The surface covered by this nanobody, on holo-[acyl-carrier-protein] synthase from Bacilli, was made of helices and an adjoining loop. The helices presented several arginines among hydrophobic side chains, while the loop offered exposed backbone for hydrogen bonding. All structures and binding changes described here were computed, and none was checked by experiment.

Target sequence: MKYMINGLGTDIIEIERIQSVNKDDRLARRILSDEELAKYMSIKNTERKLEYLAGRFAGKEAYAKALGTGIGALNFKHIEILNDDDGKPYIVNTNSLISISHSKQYATATVIIMSDN

Starting nanobody: QLQLVESGGGLVQPGGSLRLSCAASGFTIDVLQMAWVRQPHGKGLEYIATILVLLGNTWYSDSVKGRFTISRDNAKNTLYLQMNSLKPEDTAMYYCARLDPSSSSPSIDYKGQGTQVTVSS

In silico complex, binder last:
């Protein structure tokens, strides 16, 4: 099996920006898959909820950039980012790598898309 | 009743500019992903620009990147497309579209009647 790198995307977002548009969880409900939303709703600490949402938004945007479509025509609800048994994020049903990081003010993500030849 | 009304099209010389508007009624655009799509005569629809209206994030096709700018005014419930450095290949019917957030890939939920843009010397 041979791998080629087909794309690279990165994104950074201010957590305060996410907070400002997420009144009554409206951004979360708009962009999270059912499984992601269940995880989001289970988080009790408000700061950690926003970090989770901001990280997922950054991850989904980084994935869209890595695809190289240029139009972001992807439905963010269907770019599903979960964690494996080691706690590492992955994008469901894709041949990709993703890393997500936070500070108090920012979330960032990087996505590499690979192909199997 | 849902309505999207495009305006601002017309005849323009190559290198010229146009600003398209799309007035929405019967729903508010701010909770949606919206798009400009175009259809050259005898061809299929091409997505050219999208916006996640709530956050303001935008995406463009390679054919228009750097020349076109999608924007909105939520108070006026209106979507815009600023088109600069127009080329003959930009000649098409231009539509404002509402995207269905529930679909696994972006699909048009509702599309206006369009406004014609013709780039010709």
């Amino acid at each position: 099996m041979k791998y080629m790198i087909n794309g690279l995307g990165t994104d950074i977002i201010e957590i305060e920006r996410i907070q400002s548009v997420n009144k009554d969880d409206r951004l979360a409900r708009r962009i999270l898959s059912d499984e992601e939303l269940a995880k989001y709703m289970s988080i009790k600490n408000t700061e950690r909820k926003l970090e989770y949402l901001a990280g997922r938004f950054a991850g989904k945007e980084a994935y869209a950039k890595a695809l190289g479509t240029g139009i972001g025509a992807l439905n963010f609800k269907h770019i599903e980012i979960l964690n494996d048994d080691d706690g590492k994020p992955y994008i469901v049903n894709t041949n990709s790598l993703i890393s997500i990081s936070h500070s108090k003010q920012y979330a960032t993500a990087t996505v590499i898309i690979m192909s199997d030849n | 009743q849902l309505q999207l009304v495009e305006s601002g099209g017309g005849l323009v010389q190559p290198g010229g500019s146009l600003r398209l508007s799309c007035a929405a009624s019967g729903f508010t655009i701010d909770v949606l992903q919206m798009a400009w799509v175009r259809q050259p005569h005898g061809k299929g629809l091409e997505y050219i620009a999208t916006i996640l209206v709530l956050l303001g994030n935008t995406w463009y096709s390679d054919s228009v990147k750097g020349r076109f700018t999608i924007s909105r005014d939520n108070a006026k419930n209106t979507l815009y497309l600023q088109m600069n450095s127009l080329k003959p290949e930009d000649t098409a019917m231009y539509y404002c579209a509402r995207l269905d957030p529930s679909s696994s890939s972006p699909s048009i939920d509702y599309k206006g009647q369009g406004t014609q843009v013709t780039v010709s010397s």

Numbering is sequential along each chain and follows no antibody scheme. In the starting model, the binder's first recognition loop, CDR1, met target Arg26 and Arg30. CDR2 laid leucines against a patch including target Val21, Leu27 and Phe57, and CDR3 ran beside the target from Ala73 to His78. Each variant made one substitution in the baseline, the best design up to that point.

The first variant changed binder aspartate 100 to serine in CDR3, where the aspartate had only grazed target Asn75. The change seemed to hurt predicted binding, and the starting design remained the baseline. The variant could not be placed reliably on the target, so its contacts offered no explanation.

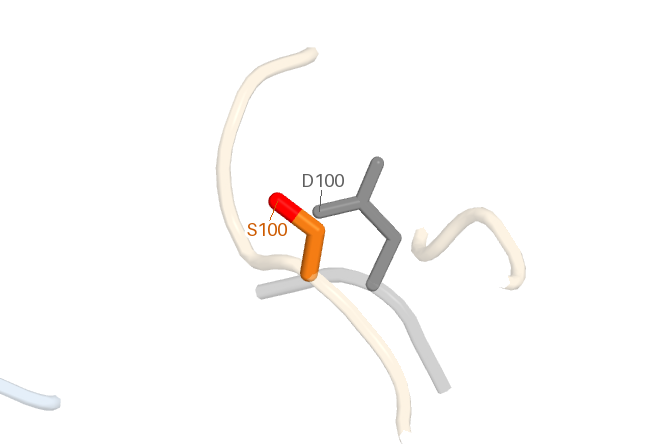
Aspartate 100 to serine, with the old side chain gray and the new one orange; target residues, blue in the close-ups, are here too distant to be drawn. Throughout, dashed lines are the polar contacts of just the one model drawn; the text counts only contacts that most of the models share.

Farther along CDR3 came serine 107 to valine, at a position with no consistent target contact. Predicted binding by this variant resembled that of the baseline, and serine stayed. Valine found no steady partner either, and although binder Pro106 stopped resting on target Ala73, that contact apparently counted for little.

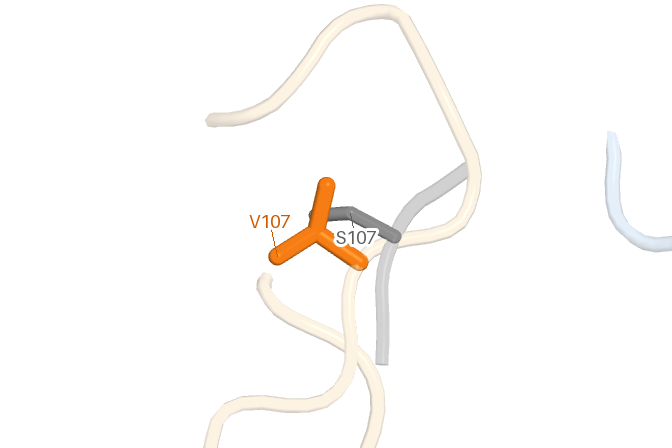
Serine 107 to valine, with no target residue near enough to be drawn.

Proline 101 to phenylalanine replaced a CDR3 residue whose backbone hydrogen-bonded to target Asn75. The short version of the prediction was likely worse binding, so proline stayed. No dependable bound arrangement emerged. Proline restricts the backbone, and exchanging it for a large aromatic residue may have disturbed the loop's shape.

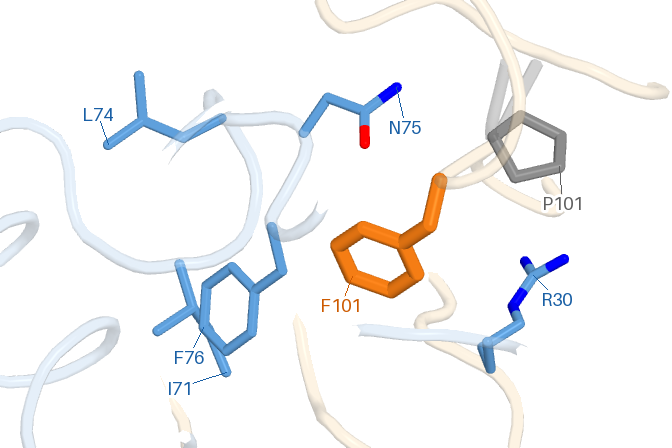
Proline 101 to phenylalanine, with target Arg30, Ile71, Leu74, Asn75 and Phe76.

In CDR1, valine 31 to isoleucine enlarged a residue whose backbone hydrogen-bonded to target Arg30. The computed call was no difference, leaving the baseline as it was. Isoleucine settled against target Val21, Arg26 and Leu27, and binder Thr28, Leu32 and Gln33 picked up contacts. Binder Leu55, however, lost its hold on target Arg17, Val21 and Leu27, so gains and losses may have cancelled.

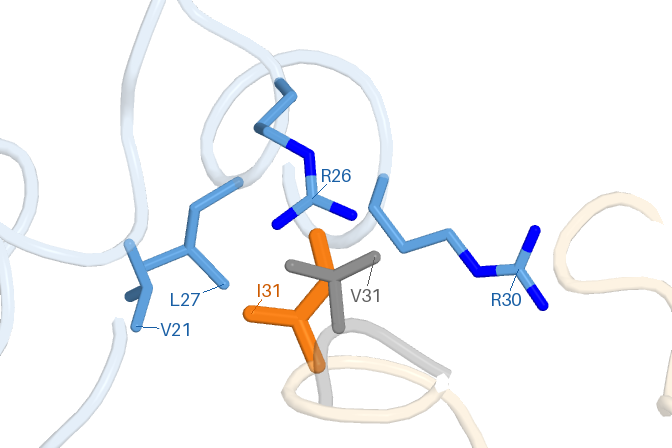
Valine 31 to isoleucine, with the old binder laid onto the new pose beside target Val21, Arg26, Leu27 and Arg30.

Next door, leucine 32 to tyrosine altered a binder residue that just brushed target Arg30. Against the baseline, predicted binding was weaker, and leucine was retained. The modelling gave no trustworthy placement, so it remained a guess that the rigid aromatic ring was too bulky here.

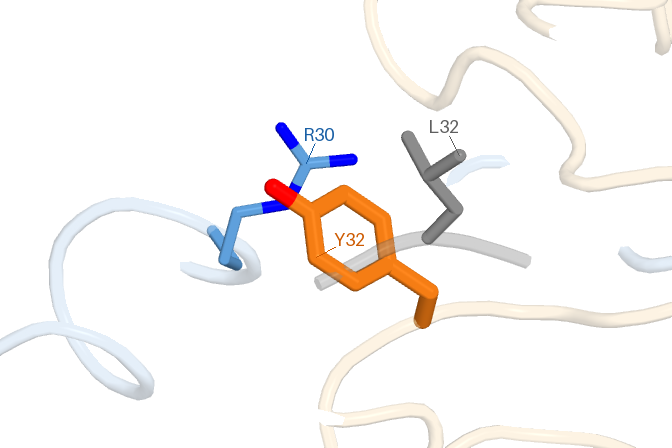
Leucine 32 to tyrosine, with target Arg30.

Serine 104 to threonine added a methyl group to a CDR3 residue lying against target His78. Grafting it onto the baseline left the modelled grip essentially unchanged, and it was not kept. Threonine lay against the same histidine, suggesting that either small hydroxyl side chain could do the job.

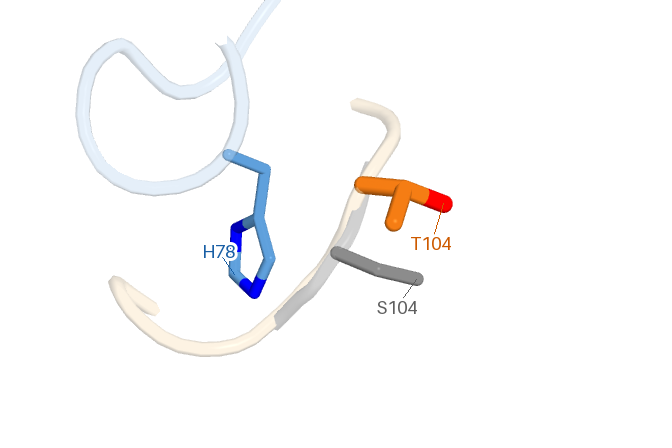
Serine 104 to threonine, with target His78.

Serine 103 to histidine came at a spot where the binder's backbone hydrogen-bonded to target Asn75 and His78. The change seemed to do nothing to predicted binding, so serine stayed. Histidine kept the backbone bond to Asn75 but not the one to His78, which was perhaps dispensable.

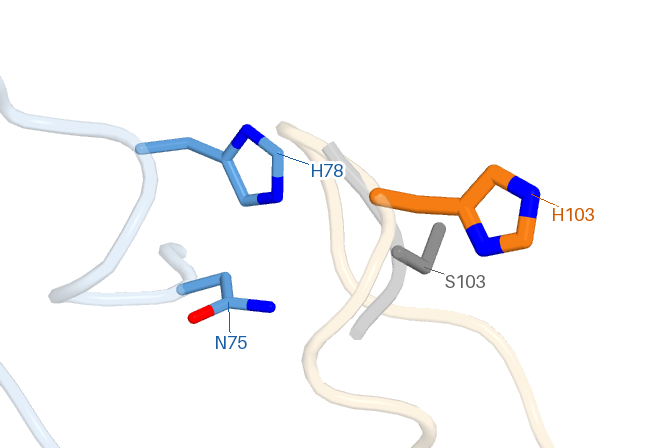
Serine 103 to histidine, with target Asn75 and His78.

Valine 31 to aspartate put a charge on the CDR1 residue that bonded through its backbone to target Arg30. Predicted binding by this variant surpassed that of the baseline, and it became the new baseline. Aspartate made the same backbone bond, so direct contacts did not explain the gain. A plausible reason was attraction between its negative charge and nearby target Arg26 and Arg30, something neither valine nor isoleucine could supply.

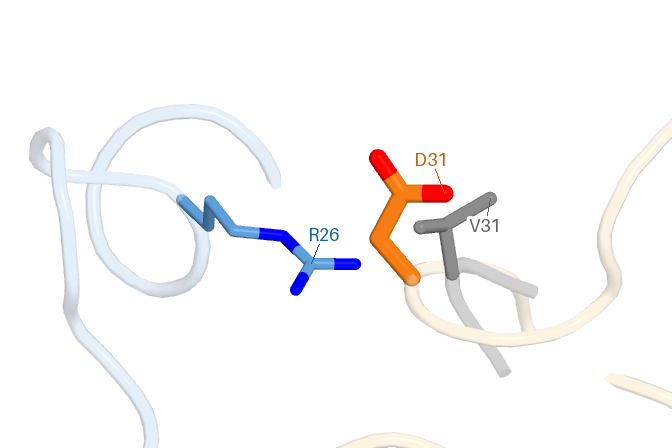
Valine 31 to aspartate, with target Arg26.

With binder Asp31 in place, serine 102 to phenylalanine enlarged a CDR3 residue in faint contact with target His78. In short, binding was expected to be worse, and the substitution was dropped. No convincing complex was modelled, though the large hydrophobic ring may have been hard to accommodate at this polar edge.

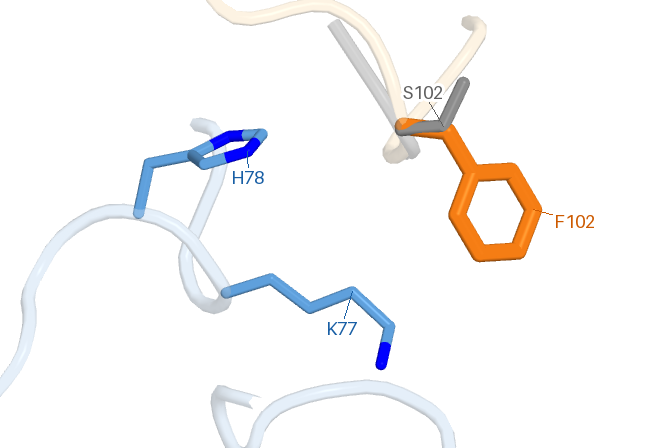
Serine 102 to phenylalanine, with the variant laid onto the earlier design's pose beside target Lys77 and His78.

Glutamine 33 to aspartate changed a CDR1 residue that, in this baseline, hydrogen-bonded to target Arg30 and the backbone of target Leu74. The computed call was far worse, and glutamine stayed. The variant had no reliable position on the target. Aspartate is shorter than glutamine and its charged side chain cannot donate hydrogen bonds, so it probably could not serve the same partners, even with an arginine nearby.

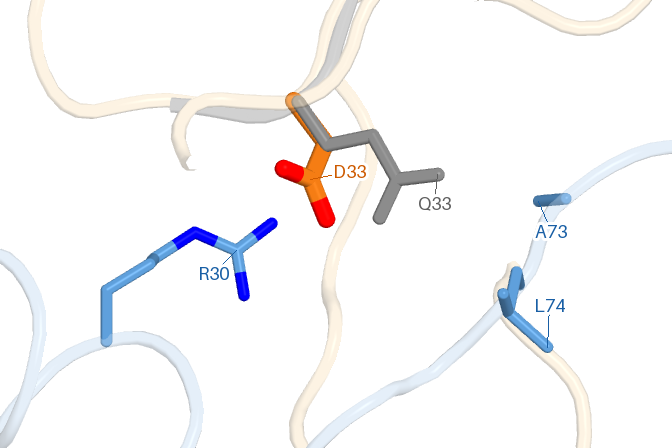
Glutamine 33 to aspartate, with the variant laid onto the earlier design's pose beside target Arg30, Ala73 and Leu74.

Aspartate 100 to serine was then tried in the binder carrying Asp31, where Asp100 still only grazed target Asn75. Against the baseline, predicted binding was far stronger, and this variant took its place. The backbone of Ser100 hydrogen-bonded to target Arg30 and Asn75. New hydrogen bonds also joined binder Gln33 to the backbone of target Phe76, the backbone of binder Ser102 to target His78, and binder Ser103 to the backbone of target Asp34, while binder Pro101 left target Arg30.

A small neutral residue may have let CDR3 settle more closely. The same substitution had been unfavorable with Val31, so its predicted value depended on a residue in another loop.

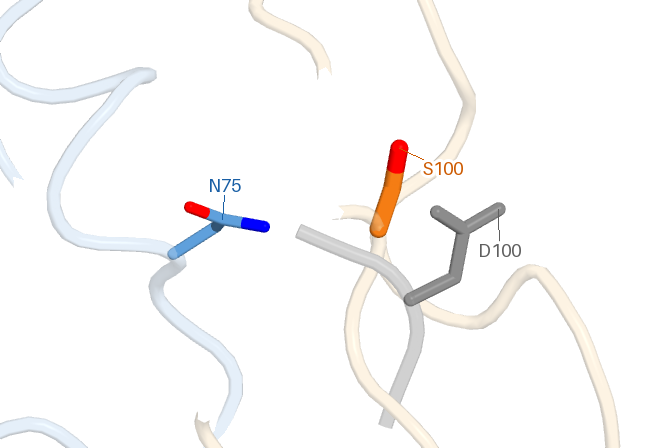
Aspartate 100 to serine, with target Asn75.

Serine 107 to arginine lengthened a binder residue that now lightly touched target Ala73, Asn75 and His78. Grafting it onto the baseline loosened the modelled grip, so it was set aside. Arginine leaned on target Ala73, but binder Ser103 lost its bond to the backbone of target Asp34. Since valine had been tolerated earlier, arginine's length or positive charge may have been the problem.

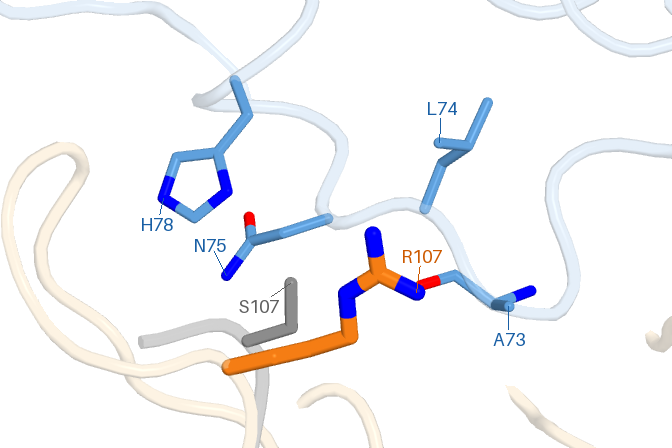
Serine 107 to arginine, with target Ala73, Leu74, Asn75 and His78.

Leucine 32 to glutamate introduced another acid into CDR1, where leucine had scarcely reached target Arg30. The change seemed to help predicted binding, and Glu32 joined Asp31 and Ser100 in the baseline. Glutamate also only skimmed Arg30, and binder Asn57 lost its hydrogen bond to target Glu61, so the contacts did not account for the improvement. Charge attraction acts without close contact, which could explain why glutamate suited this arginine-rich surface when tyrosine had not.

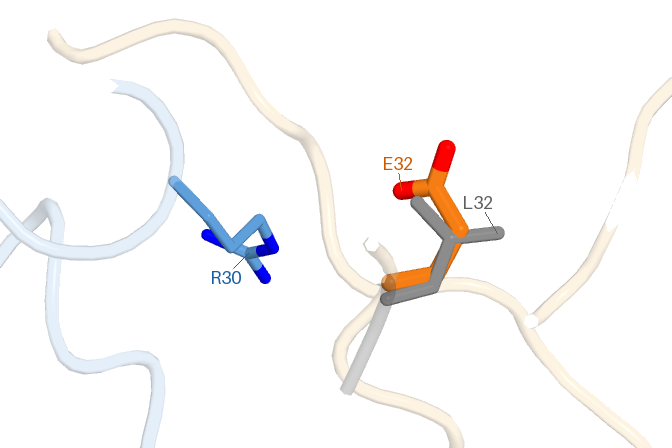
Leucine 32 to glutamate, with target Arg30.

Tryptophan 59 to leucine, at the far end of CDR2, removed a ring system that hydrogen-bonded to target Glu61 and pressed against target Glu61, Leu74 and Phe76. Predicted binding by this variant trailed far behind that of the baseline, which kept tryptophan. No credible bound structure was obtained. Leucine is hydrophobic too, but it lacks both the broad flat face and the side-chain hydrogen bond donor, and either loss could have mattered.

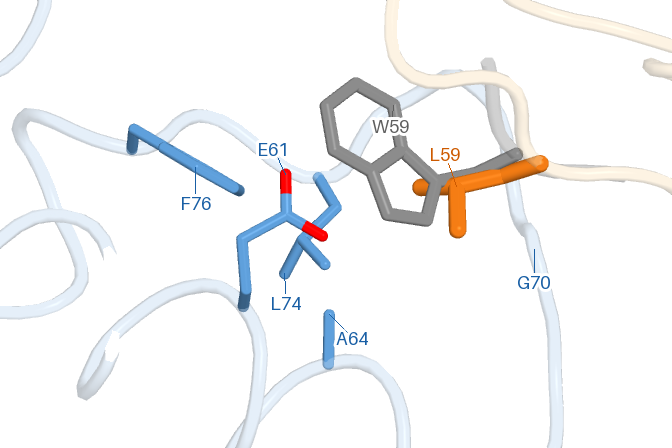
Tryptophan 59 to leucine, with target Glu61, Ala64, Gly70, Leu74 and Phe76.

Leucine 54 to isoleucine moved the branch point of a CDR2 side chain resting on target Arg26 and Leu27. The prediction, in brief, was likely worse binding, and leucine stayed. Isoleucine kept both partners and added target Val21, while binder Asn57, Ser105 and Ser107 gained hydrogen bonds. These contacts did not explain the decline. Branching nearer the backbone may have strained the loop, a cost that a list of contacts would miss.

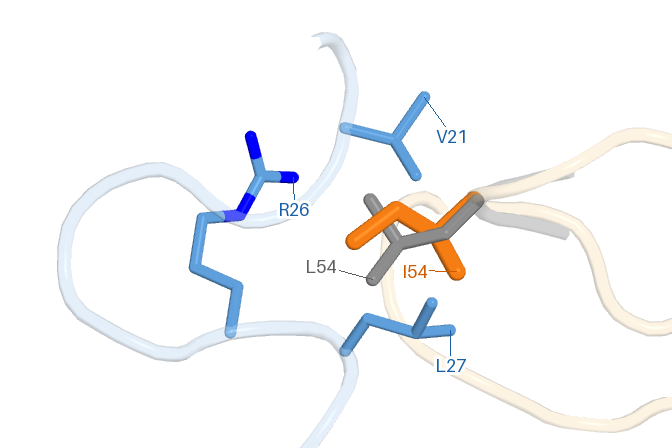
Leucine 54 to isoleucine, with target Val21, Arg26 and Leu27.

Aspartate 31 to glutamine neutralized a binder residue that by now formed a salt bridge with target Arg26. The computed call was far worse, so aspartate remained. Glutamine merely lay against Arg26, and binder Asn57 switched its hydrogen bond from target Arg17 to target Glu61. Taken with valine and isoleucine, this pointed to negative charge as the useful property at position 31.

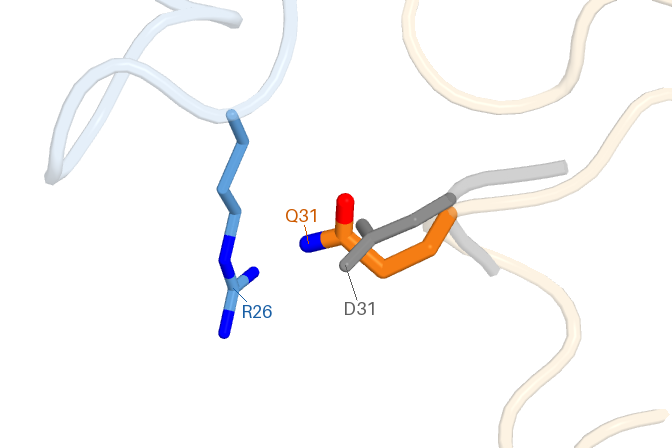
Aspartate 31 to glutamine, with target Arg26.

Tryptophan 59 to tyrosine put a smaller aromatic ring where the binder had bonded to target Glu61 and covered target Leu74 and Phe76. Against the baseline, predicted binding was weaker, and tryptophan again stayed. Tyrosine preserved the bond and packing with Glu61 but touched target Ile71 in place of Leu74 and Phe76, while binder Leu52 gained contact with target Phe57. The penalty was milder than with leucine, suggesting that an aromatic donor reproduced part of tryptophan's role.

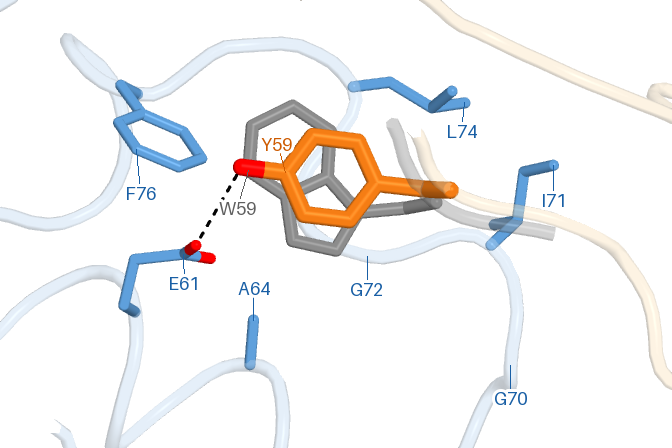
Tryptophan 59 to tyrosine, with target residues including Glu61, Ile71, Leu74 and Phe76.

Glutamine 33 to tryptophan replaced the binder amide that hydrogen-bonded to the backbone of target Leu74 and Phe76. Grafting it onto the baseline greatly loosened the modelled grip, and it was discarded. Tryptophan sat against target Ala73 and Phe76, and binder Thr50 met target Ile71, but both hydrogen bonds were gone. Added packing apparently could not compensate for leaving those backbone groups without their partner.

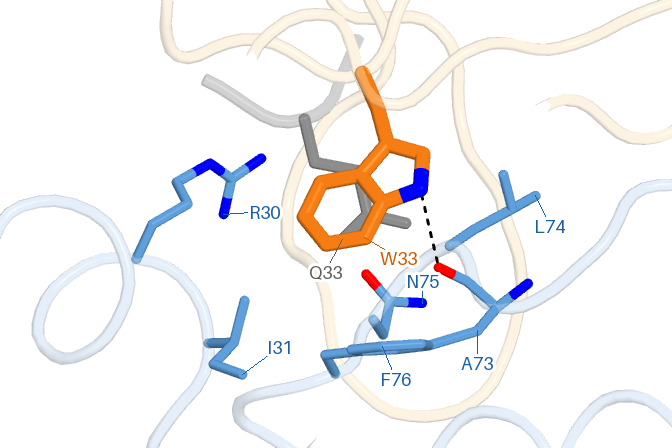
Glutamine 33 to tryptophan, with target residues including Arg30, Ala73, Leu74 and Phe76.

Glutamine 33 to lysine offered an amine in place of the amide bridging the backbone of target Leu74 and Phe76. The change seemed to hurt predicted binding badly, and glutamine was retained. Lysine bonded only to Leu74, although binder Asn57 gained contacts with target Phe57 and Glu61. Its positive charge may have been unwelcome near target Arg30, but the simplest reading of aspartate, tryptophan and lysine together was that none matched glutamine's reach and bonding geometry.

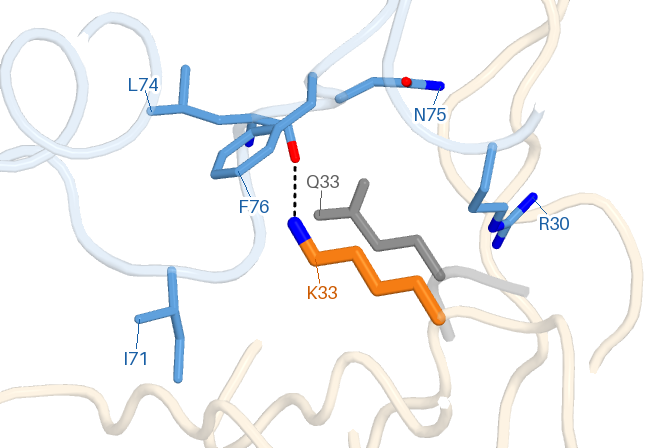
Glutamine 33 to lysine, with target Arg30, Ile71, Leu74, Asn75 and Phe76.

The best design overall combined valine 31 to aspartate, leucine 32 to glutamate and aspartate 100 to serine. It was predicted to bind far better than the starting nanobody, with moderate confidence in the modelled interface.

Final nanobody: QLQLVESGGGLVQPGGSLRLSCAASGFTIDDEQMAWVRQPHGKGLEYIATILVLLGNTWYSDSVKGRFTISRDNAKNTLYLQMNSLKPEDTAMYYCARLSPSSSSPSIDYKGQGTQVTVSS

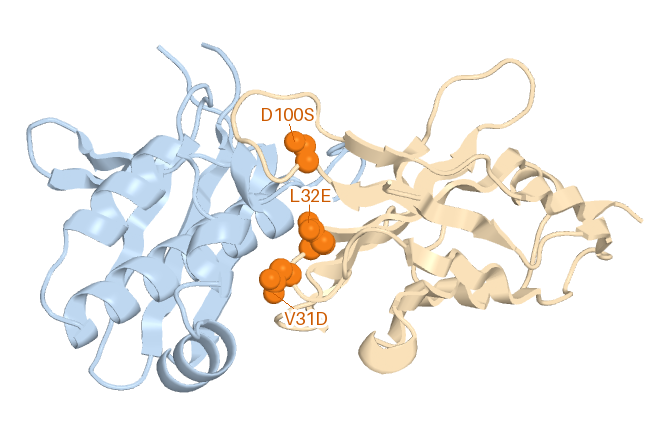
The whole final complex, with the target pale blue, the binder pale orange and the side chains that differ from the start as orange spheres.

Against this target, the predictions favored an acidic CDR1 facing target Arg26 and Arg30, with binder Asp31 forming a salt bridge and Glu32 probably adding longer-range attraction. They strongly favored glutamine at binder position 33, bonded to the backbone of target Leu74 and Phe76, and preferred tryptophan at 59, covering those same residues while bonding to target Glu61. Binder Leu54 and Leu55 covered the patch around target Leu27, with leucine preferred to isoleucine at 54 and position 55 untested. In CDR3, small neutral Ser100 was favored once Asp31 was present, and backbone hydrogen bonds reached target Asn75 and His78.

The predictions argued against removing the charge at binder position 31, replacing Gln33 or Trp59, placing aromatic bulk at 32, 101 or 102, and putting arginine at 107. Positions 103 and 104 tolerated the substitutions tried, without predicted benefit. Overall, they favored a binder that brought negative charge to the target's arginines, well-fitted hydrophobic side chains to its nonpolar patches, and hydrogen bond partners to its exposed backbone.